Side-chain swaps in an antibody against a MarR family regulator

Let's begin with an aspartate. It sits on a helix of our target, a MarR family transcriptional regulator, and an antibody loop gathers polar and basic side chains around it.

Here is the target: MAQVKIKRVYEDASDEDGFRVLVDRLWPRGMSKERLHPDLWAKGLAPSNEARKEFAHKAENFQSFRARYLMELDQSDEASSLAAELLSHDVVTLLYAAKDPQVNHAVILRDWLLSQARAS

And here is the starting antibody Fv: VH: QVQLVESGGGVVRPGRSLRLSCAASGFTFSKYDMNWVRQAPGKGLEWVAYINRSGRKKYYRDSVKGRFTISRDDSKNTLYLQMNSLRTEDTAVYYCARLVFEWDYSKYGLVKSDVWGLGTTVTVSS VL: DIVMTQSPLSLSVTPGEPASISCRSSQSLPKRYGYIFLDWYLQKPGHSPQLLIYLVSNRYSGVPDRFSGSGSGTEYTLKISRVEAEDVGVYYCMQRDRYTSTFGQGTKLEIK

Co-folded model of the target and the binder:
């Protein structure tokens, strides 16, 4: 079963990151391709603009956002295909730009990916 | 205004085939997962098959798997059920159903968005 | 597969009196997105099924407030606080497990 990690885009890359996947819709501000060097930019795993606006990175909105985002992922064939690709690697690191390490979409996405591995 | 209309039911002998159609109107058909549900005479409701909005994921109840095929043609706003090797126990009214949940921004949560057809009758008898 | 078992299978009620229908699942129903996907339907004689309650306890649009749903784990209940003649029909619970659905066997409600 694949190990799924999350790491903020501004932290240094490590050989232990395995397959590096950017899961933000927009390229991180102030980040070069050379510094970040993701193996994949998976925009299809990012939350919709509507969900992101509703969330507004506020902790009080996180449970509603979680429900919305998980529903978007479950309804998306592109997300399912990306999940299968990511889970084919031994180690996957989801790269995200948000400041809060506990209140962000990558935490939700990791949970979702692990649930997809168990369903297959 | 939102409507599902089934057709293609009839009386056939065991071992024969039928193709059911369900015409959708009043909503953007390509945005929704779809289902077939059946009801044998005097019996309860029984889920038969599911197809997601892209048509790539299809699921069936065990008793019809390998014999029935669900499909969709979004250019015609039509859902299909191909029923092969029909058996007497397949005798039922067949409903086309949209059984989906949608996000309601005012409630910040899921709401159910049901649409059911009127059904088409399939009778399998010798 | 999850099996849904309803009781009673038949119910005869005097108008104005309460009714209660239960639905038991063979295993605890999972949560998705923080919800339990357990719905209640009414099929009136000669009609297609109509949604009454979704996600355990939410009334569907246009459903009178005399209908309520509750439950958790393996036990779910539909209550009608005061039965009216228009409530005659067969009641079904339905659970959805991502892509597949399972109905209970139905509860026929009649007026005494």
């Amino acid at each position: 079963m694949a190990q799924v990690k999350i790491k903020r885009v501004y932290e240094d890359a490590s050989d232990e990151d395995g397959f590096r996947v950017l899961v933000d819709r927009l390229w991180p501000r102030g980040m070069s391709k050379e510094r970040l060097h993701p193996d994949l930019w998976a925009k299809g795993l990012a939350p919709s603009n509507e969900a992101r606006k509703e969330f507004a990175h506020k902790a009080e909105n996180f449970q509603s956002f979680r429900a919305r985002y998980l529903m978007e992922l479950d309804q998306s064939d592109e997300a399912s295909s990306l999940a299968a690709e990511l889970l084919s690697h031994d180690v996957v690191t989801l790269l995200y730009a948000a400041k809060d390490p506990q209140v962000n979409h990558a935490v939700i996405l990791r949970d979702w990916l692990l649930s997809q591995a168990r369903a297959s | 205004q939102v409507q599902l209309v089934e057709s293609g039911g009839g009386v056939v002998r065991p071992g024969r085939s039928l193709r059911l159609s369900c015409a959708a109107s009043g909503f953007t058909f390509s945005k929704y997962d779809m289902n077939w549900v059946r009801q044998a005479p005097g019996k309860g409701l029984e889920w038969v098959a599911y197809i997601n909005r892209s048509g790539r994921k299809k699921y069936y109840r065990d008793s019809v798997k390998g014999r029935f095929t669900i499909s969709r043609d979004d250019s015609k706003n039509t859902l299909y059920l191909q029923m092969n090797s029909l058996r007497t126990e397949d005798t039922a009214v067949y409903y086309c159903a949209r059984l989906v949940f949608e996000w309601d921004y005012s409630k910040y949560g899921l709401v159910k968005s049901d649409v059911w057809g009127l059904g088409t009758t399939v009778t399998v008898s010798s | 597969d999850i099996v849904m078992t309803q009781s009673p299978l038949s119910l005869s009620v005097t108008p104005g009196e309460p009714a209660s229908i239960s639905c038991r699942s063979s295993q605890s129903l999972p949560k998705r997105y923080g919800y339990i996907f357990l719905d209640w339907y009414l099929q009136k004689p000669g009609h297609s099924p109509q949604l009454l309650i979704y996600l355990v306890s939410n009334r569907y649009s246009g459903v009178p407030d005399r209908f309520s749903g509750s439950g958790s784990g393996t036990e779910y209940t539909l209550k009608i606080s005061r039965v009216e003649a228009e409530d005659v029909g067969v009641y079904y619970c339905m659970q959805r497990d991502r892509y597949t659905s399972t109905f209970g066997q139905g509860t026929k409600l009649e007026i005494k």

All structures here are modeled, and every effect on binding is a computed estimate that no experiment has tested. Antibody residues carry H: or L: for the heavy or light chain, numbered sequentially along each, while target residues have no prefix.

Our aspartate is Asp77, and its loop is CDR-H2. CDR-H3 lies around Glu54, Arg68 and Met71, and the light chain reaches Asp74. We compare each trial with the best design so far, the parent sequence.

Trial 1. We start with H:Asn52Asp + L:Tyr33Leu. The CDR-H2 asparagine hydrogen-bonds to Asp77, while the CDR-L1 tyrosine lies against Ala67, Leu70, Met71 and Asp74, hydrogen-bonding to the last. The result is a large loss in predicted affinity. No reliable bound arrangement emerges, but we can suspect repulsion between aspartates and the missing tyrosine hydroxyl.

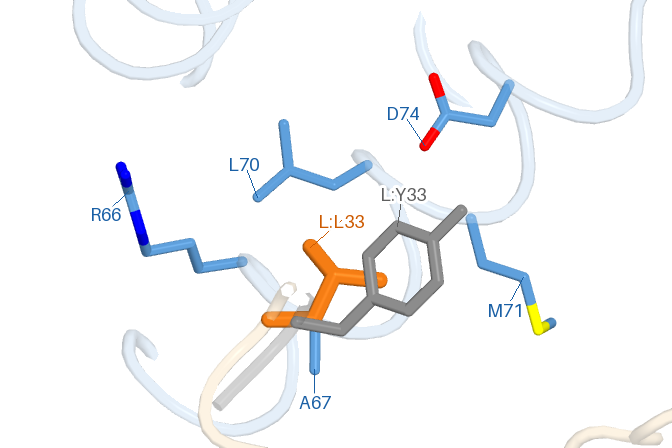
L:Tyr33Leu is overlaid on the parent pose near Ala67, Leu70, Met71 and Asp74, with the old side chain gray, the new one orange and target residues blue. In every panel, a dashed line is a polar contact in that particular model; the text goes by what most predictions agree on, which may be fewer bonds.

Trial 2. Next comes H:Tyr105His + L:Tyr33Ile. H:Tyr105, in CDR-H3, touches Glu50 and Glu54 and both contacts and hydrogen-bonds to Arg68; L:Tyr33 spans Ala67 to Asp74. Basically, the pair pushes predicted binding downward. The antibody's placement is uncertain, though isoleucine cannot replace the hydrogen bond to Asp74.

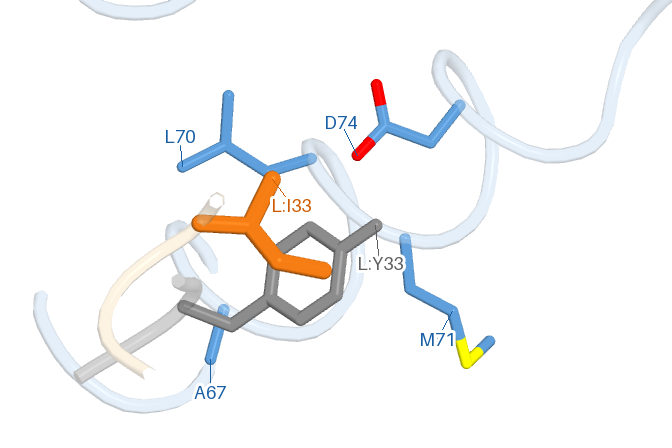
L:Tyr33Ile appears beside Ala67, Leu70, Met71 and Asp74.

Trial 3. H:Trp103Tyr + H:Tyr108Asp stays within CDR-H3. The tryptophan hydrogen-bonds to Glu54 and covers Ser64, Ala67, Arg68 and Met71, while H:Tyr108 rests on Glu54. When these swaps are introduced, the modeled complex is much weaker. Without a dependable structure, we can only suspect the smaller ring, or an acid facing Glu54.

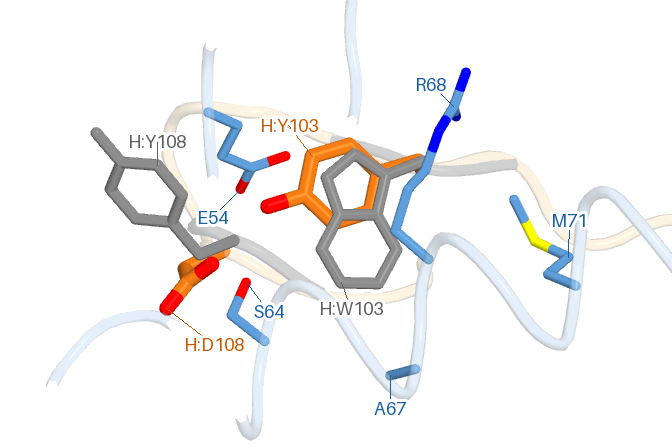
H:Trp103Tyr + H:Tyr108Asp is overlaid on the parent pose near Glu54, Ser64 and Arg68.

Trial 4. H:Arg53Asn + H:Trp103Val replaces a CDR-H2 arginine lying against Gln75, along with that same tryptophan. Predicted affinity, with the parent sequence as reference, decreases. The new contacts are unclear, but valine has neither a broad ring nor a side-chain donor for Glu54, which may contribute.

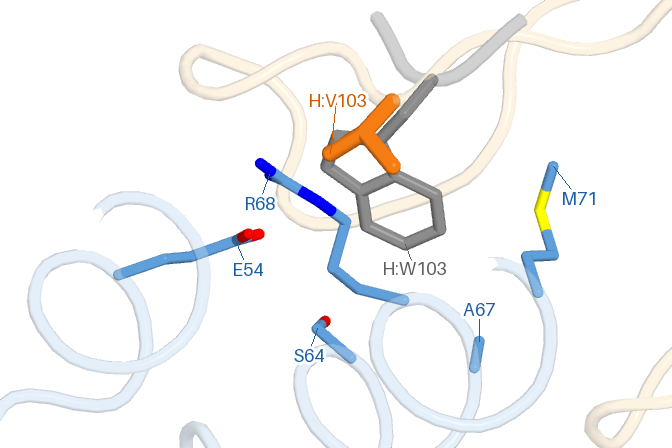
H:Trp103Val is shown with Glu54, Ser64, Ala67, Arg68 and Met71.

Trial 5. Now take H:Arg56Lys + H:Tyr105Ser. The CDR-H2 arginine forms a salt bridge with Asp77, and the tyrosine meets Glu50, Glu54 and Arg68. For this variant, predicted affinity rises sharply, and both swaps enter the parent sequence. Lysine touches Asp77 without the bridge, while serine keeps the hydrogen bond to Arg68. Perhaps that bond comes more easily without a bulky ring, but the contacts alone don't explain the gain, and we cannot credit either swap separately.

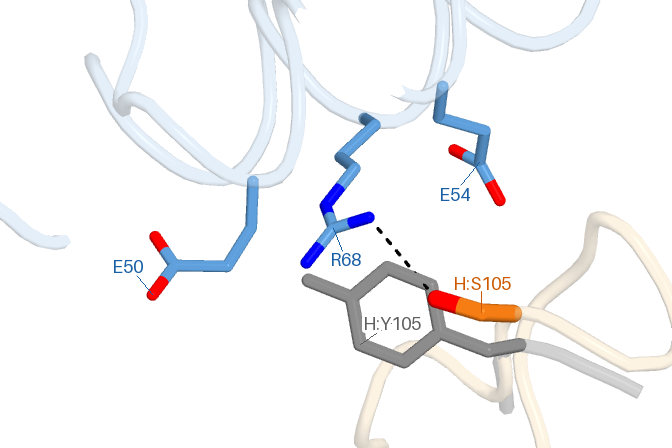
H:Tyr105Ser appears beside Glu50, Glu54 and Arg68.

Trial 6. H:Arg53Leu + H:Trp103Tyr changes the arginine on Gln75 and the tryptophan, which now also leans against its hydrogen-bond partner, Glu54. The binder bearing them is predicted to underperform the parent sequence. Leucine only grazes Gln75. Tyrosine keeps the Glu54 bond but loses Ala67 and Met71, so thinner packing at either position may be responsible.

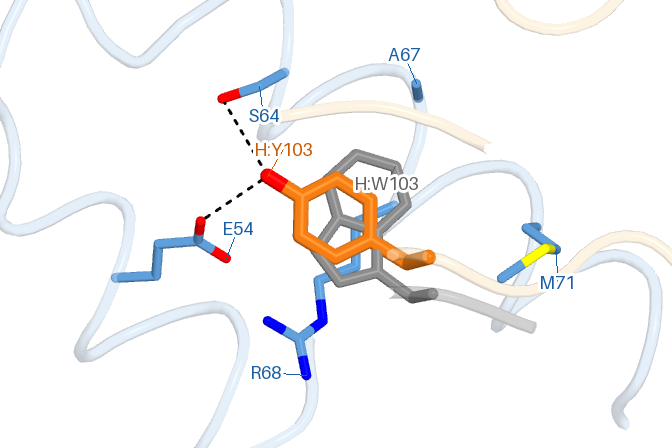
H:Trp103Tyr is shown with Glu54, Ser64, Ala67, Arg68 and Met71.

Trial 7. Consider H:Ser54Asn + H:Leu110Ile. The CDR-H2 serine hydrogen-bonds to Asp77, and the CDR-H3 leucine rests on Met71. This variant gives a loss in predicted affinity. Both interactions survive, and asparagine adds packing against Asp77, but H:Trp103 stops leaning on Glu54. A subtle shift in fit is possible, though the contacts offer no clear explanation.

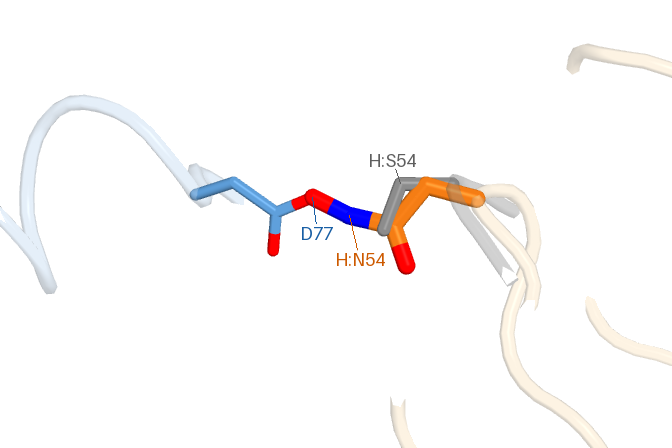
H:Ser54Asn appears beside Asp77.

Trial 8. H:Asn52His + H:Trp103His replaces the asparagine bonded to Asp77 and the tryptophan reaching from Glu54 to Met71. Basically, the histidines push computed binding far downward. The model settles on no trustworthy pose. Histidine may be too bulky at the first position, too small at the second, or both.

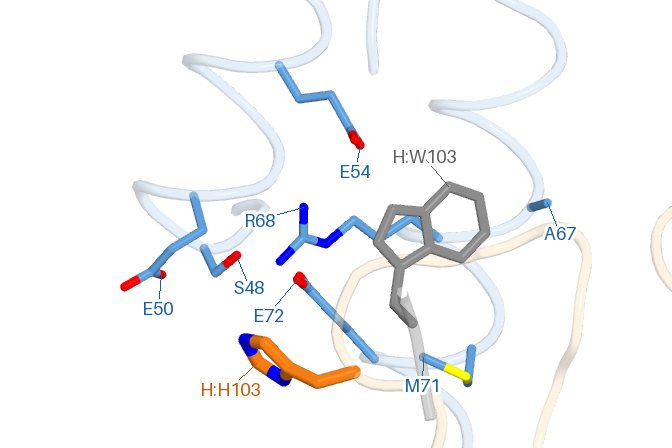
H:Trp103His is overlaid on the parent pose near Glu54, Ala67, Arg68 and Met71.

Trial 9. In H:Tyr108Ser + L:Tyr33Lys, the first tyrosine currently touches Glu54 and Ser64, and the second covers the helix from Ala67 to Asp74. When these swaps are introduced, the complex is predicted to be much weaker. Serine gives a backbone hydrogen bond with Ser64 but leaves Glu54. Lysine keeps Leu70 and Met71, loses Ala67 and forms a salt bridge with Asp74. The new polar contacts apparently cannot repay the lost packing.

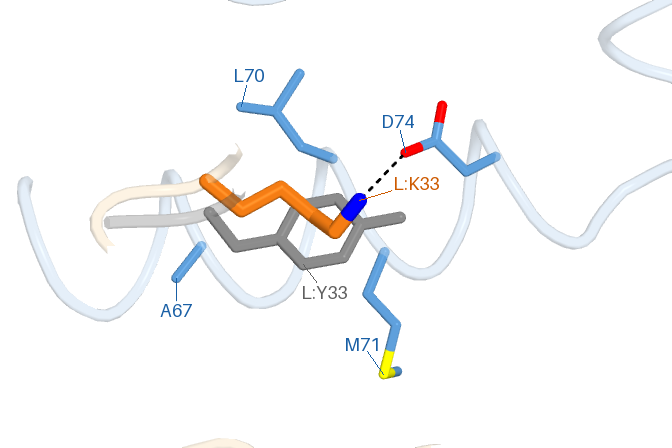
L:Tyr33Lys is shown with Ala67, Leu70, Met71 and Asp74.

Trial 10. H:Trp103Glu + L:Tyr33Leu changes the rings that share Ala67 and Met71 and hydrogen-bond to Glu54 and Asp74, respectively. Against the parent sequence, expected affinity decreases steeply. We have no secure geometry, but losing both donors and bringing negative charge toward Glu54 are plausible causes.

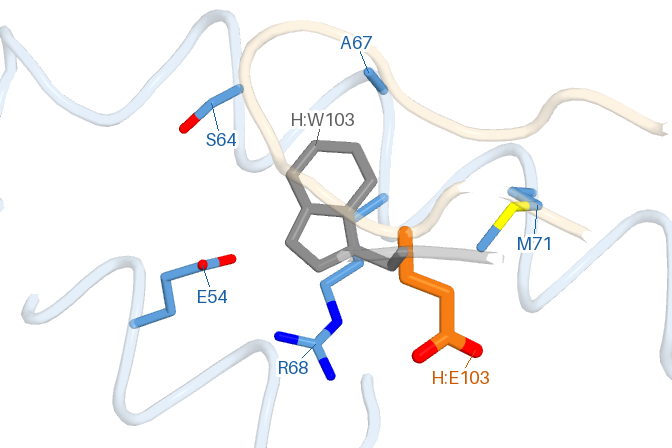
H:Trp103Glu is overlaid on the parent pose near Glu54, Ala67, Arg68 and Met71.

Trial 11. H:Ser54Asn + H:Trp103Phe revisits the serine bonded to Asp77 and the tryptophan bonded to Glu54. For this variant, predicted affinity falls a long way. Asparagine still bonds to Asp77, and H:Tyr108 gains a backbone hydrogen bond with Ser64, but phenylalanine retains only Arg68. Its smaller ring and missing NH probably matter, although the asparagine may share the blame.

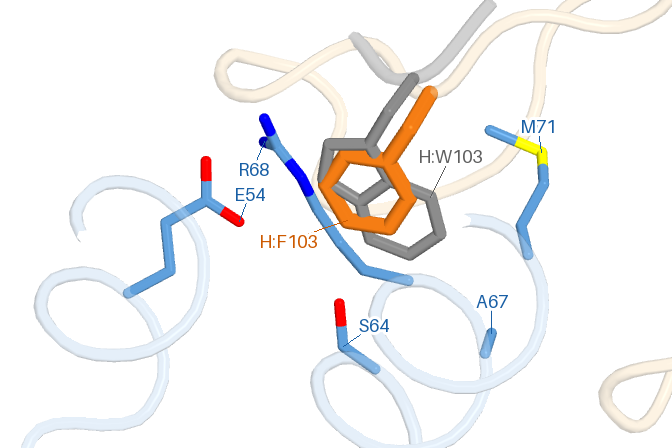
H:Trp103Phe appears beside Glu54, Ser64, Ala67, Arg68 and Met71.

Trial 12. With H:Tyr108Leu + L:Tyr33His, we return to the tyrosine on Glu54 and Ser64 and the one spanning Ala67 to Asp74. This binder is expected to underperform the parent sequence. Leucine keeps Glu54 alone. Histidine preserves Leu70 and the Asp74 hydrogen bond but loses Ala67 and Met71, suggesting that the bond is only part of this tyrosine's job.

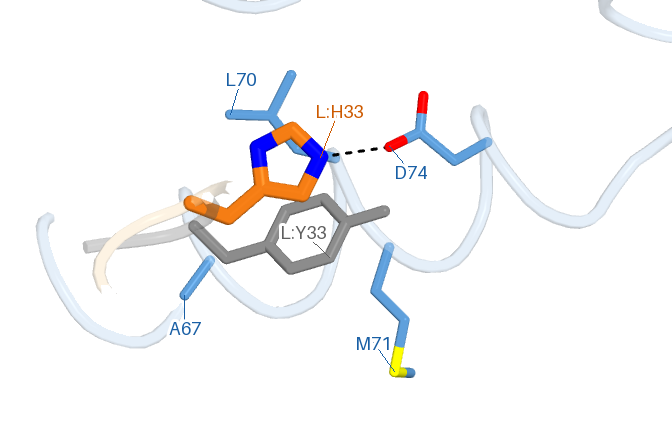
L:Tyr33His is shown with Ala67, Leu70, Met71 and Asp74.

Trial 13. H:Phe101Asp + H:Tyr108Lys changes a CDR-H3 phenylalanine that just brushes Met71 and Gln75, plus the tyrosine on Glu54 and Ser64. The variant gives a gain in predicted affinity, and both swaps join the parent sequence. Aspartate hardly reaches Gln75, while lysine lies against Glu54 and adds a hydrogen bond to Asn61. A long, positive side chain plausibly suits this acidic, polar spot, though either swap could contribute.

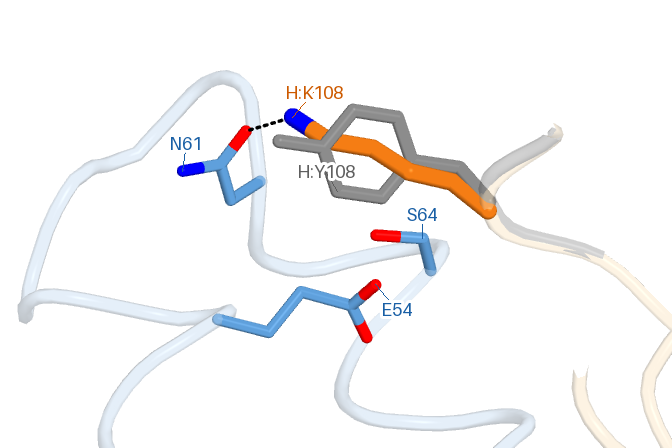
H:Tyr108Lys appears beside Glu54, Asn61 and Ser64.

Trial 14. In H:Ser54Tyr + H:Ser105Lys, the first serine hydrogen-bonds to Asp77, and the second now only skims Glu54 and Arg68. Basically, the pair moves predicted binding downward. Tyrosine rests on Asp77 without bonding, the new lysine scarcely meets Glu54, and H:Lys108 loses its packing there. Either lost interaction could account for the drop.

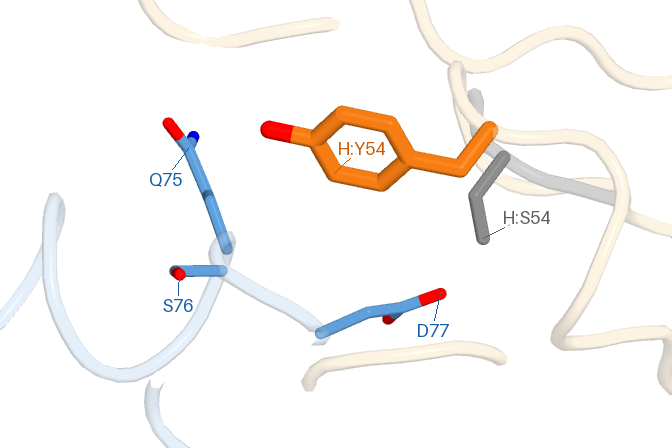
H:Ser54Tyr is shown with Gln75, Ser76 and Asp77.

Trial 15. Now we have H:Trp103Phe + L:Arg98Ser. The tryptophan currently bonds to Glu54 and covers Ser64, Ala67 and Arg68, while the CDR-L3 arginine forms a salt bridge with Asp74. With these swaps introduced, the modeled complex is weaker. Phenylalanine keeps only Ser64 and Arg68, serine finds no lasting partner, and H:Lys108 stops resting on Glu54. A looser hold on both acids is the likely cost.

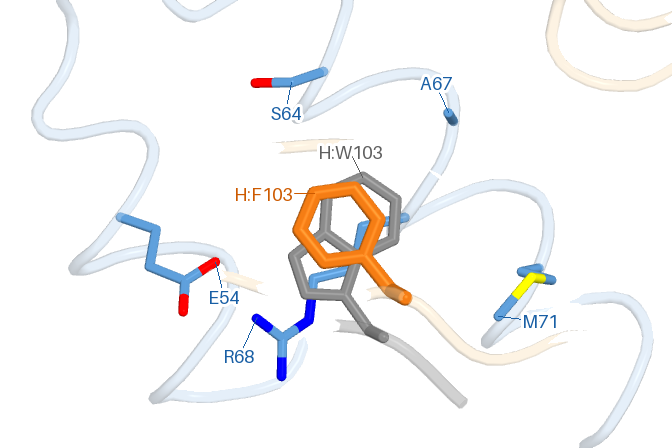
H:Trp103Phe appears beside Glu54, Ser64, Ala67, Arg68 and Met71.

Trial 16. H:Lys57Asn + H:Ser105Lys replaces a CDR-H2 lysine that salt-bridges Asp77 and hydrogen-bonds to Ser80, plus the serine skimming Glu54 and Arg68. For this variant, predicted affinity falls relative to the parent sequence. Asparagine only just reaches Asp77, and the new lysine grazes Glu54. Positive charge seems useful where it can actually engage a partner.

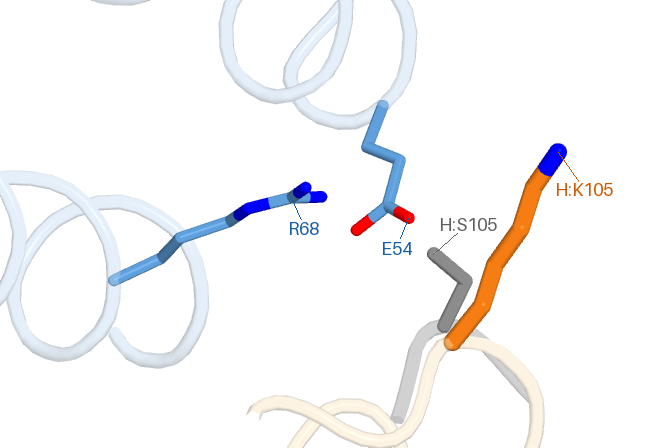
H:Ser105Lys is shown with Glu54 and Arg68.

So the best design overall comes from trial 13 and carries H:Arg56Lys + H:Phe101Asp + H:Tyr105Ser + H:Tyr108Lys. Its predicted binding is far better than the start's, with moderate confidence in the modeled interface.

Here is its sequence: VH: QVQLVESGGGVVRPGRSLRLSCAASGFTFSKYDMNWVRQAPGKGLEWVAYINRSGKKKYYRDSVKGRFTISRDDSKNTLYLQMNSLRTEDTAVYYCARLVDEWDSSKKGLVKSDVWGLGTTVTVSS VL: DIVMTQSPLSLSVTPGEPASISCRSSQSLPKRYGYIFLDWYLQKPGHSPQLLIYLVSNRYSGVPDRFSGSGSGTEYTLKISRVEAEDVGVYYCMQRDRYTSTFGQGTKLEIK

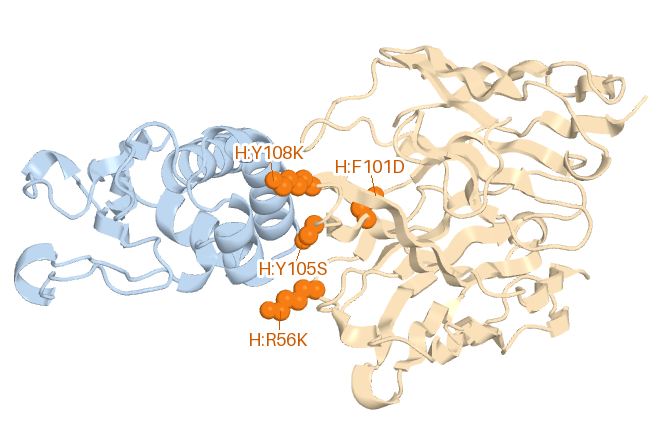
The whole final complex shows the target in pale blue and the binder in pale orange, with side chains that differ from the start as orange spheres.

What, then, does this target want? Every swap came paired, so preferences at single positions remain inferences. The predictions favor aromatics that both cover helical surface and donate a hydrogen bond to an acid: H:Trp103 for Glu54 and L:Tyr33 for Asp74. Beside them, H:Leu110 supplies hydrophobic contact with Met71, and L:Arg98 pairs with Asp74.

Around Asp77, they favor compact donors, H:Asn52 and H:Ser54, backed by the basic H:Lys56 and H:Lys57, with H:Arg53 lying along Gln75. In CDR-H3, they favor a small serine at H:105, which arrived with H:Lys56, and a lysine at H:108 reaching Glu54 and Asn61, which arrived with H:Asp101.

They argue against acids facing Glu54 or Asp77, extra bulk at H:52 or H:54, and shortening the basic residues that form salt bridges. Above all, they favor keeping H:Trp103 and L:Tyr33: every variant replacing either is predicted to bind more weakly, even when the hydrogen bond survives.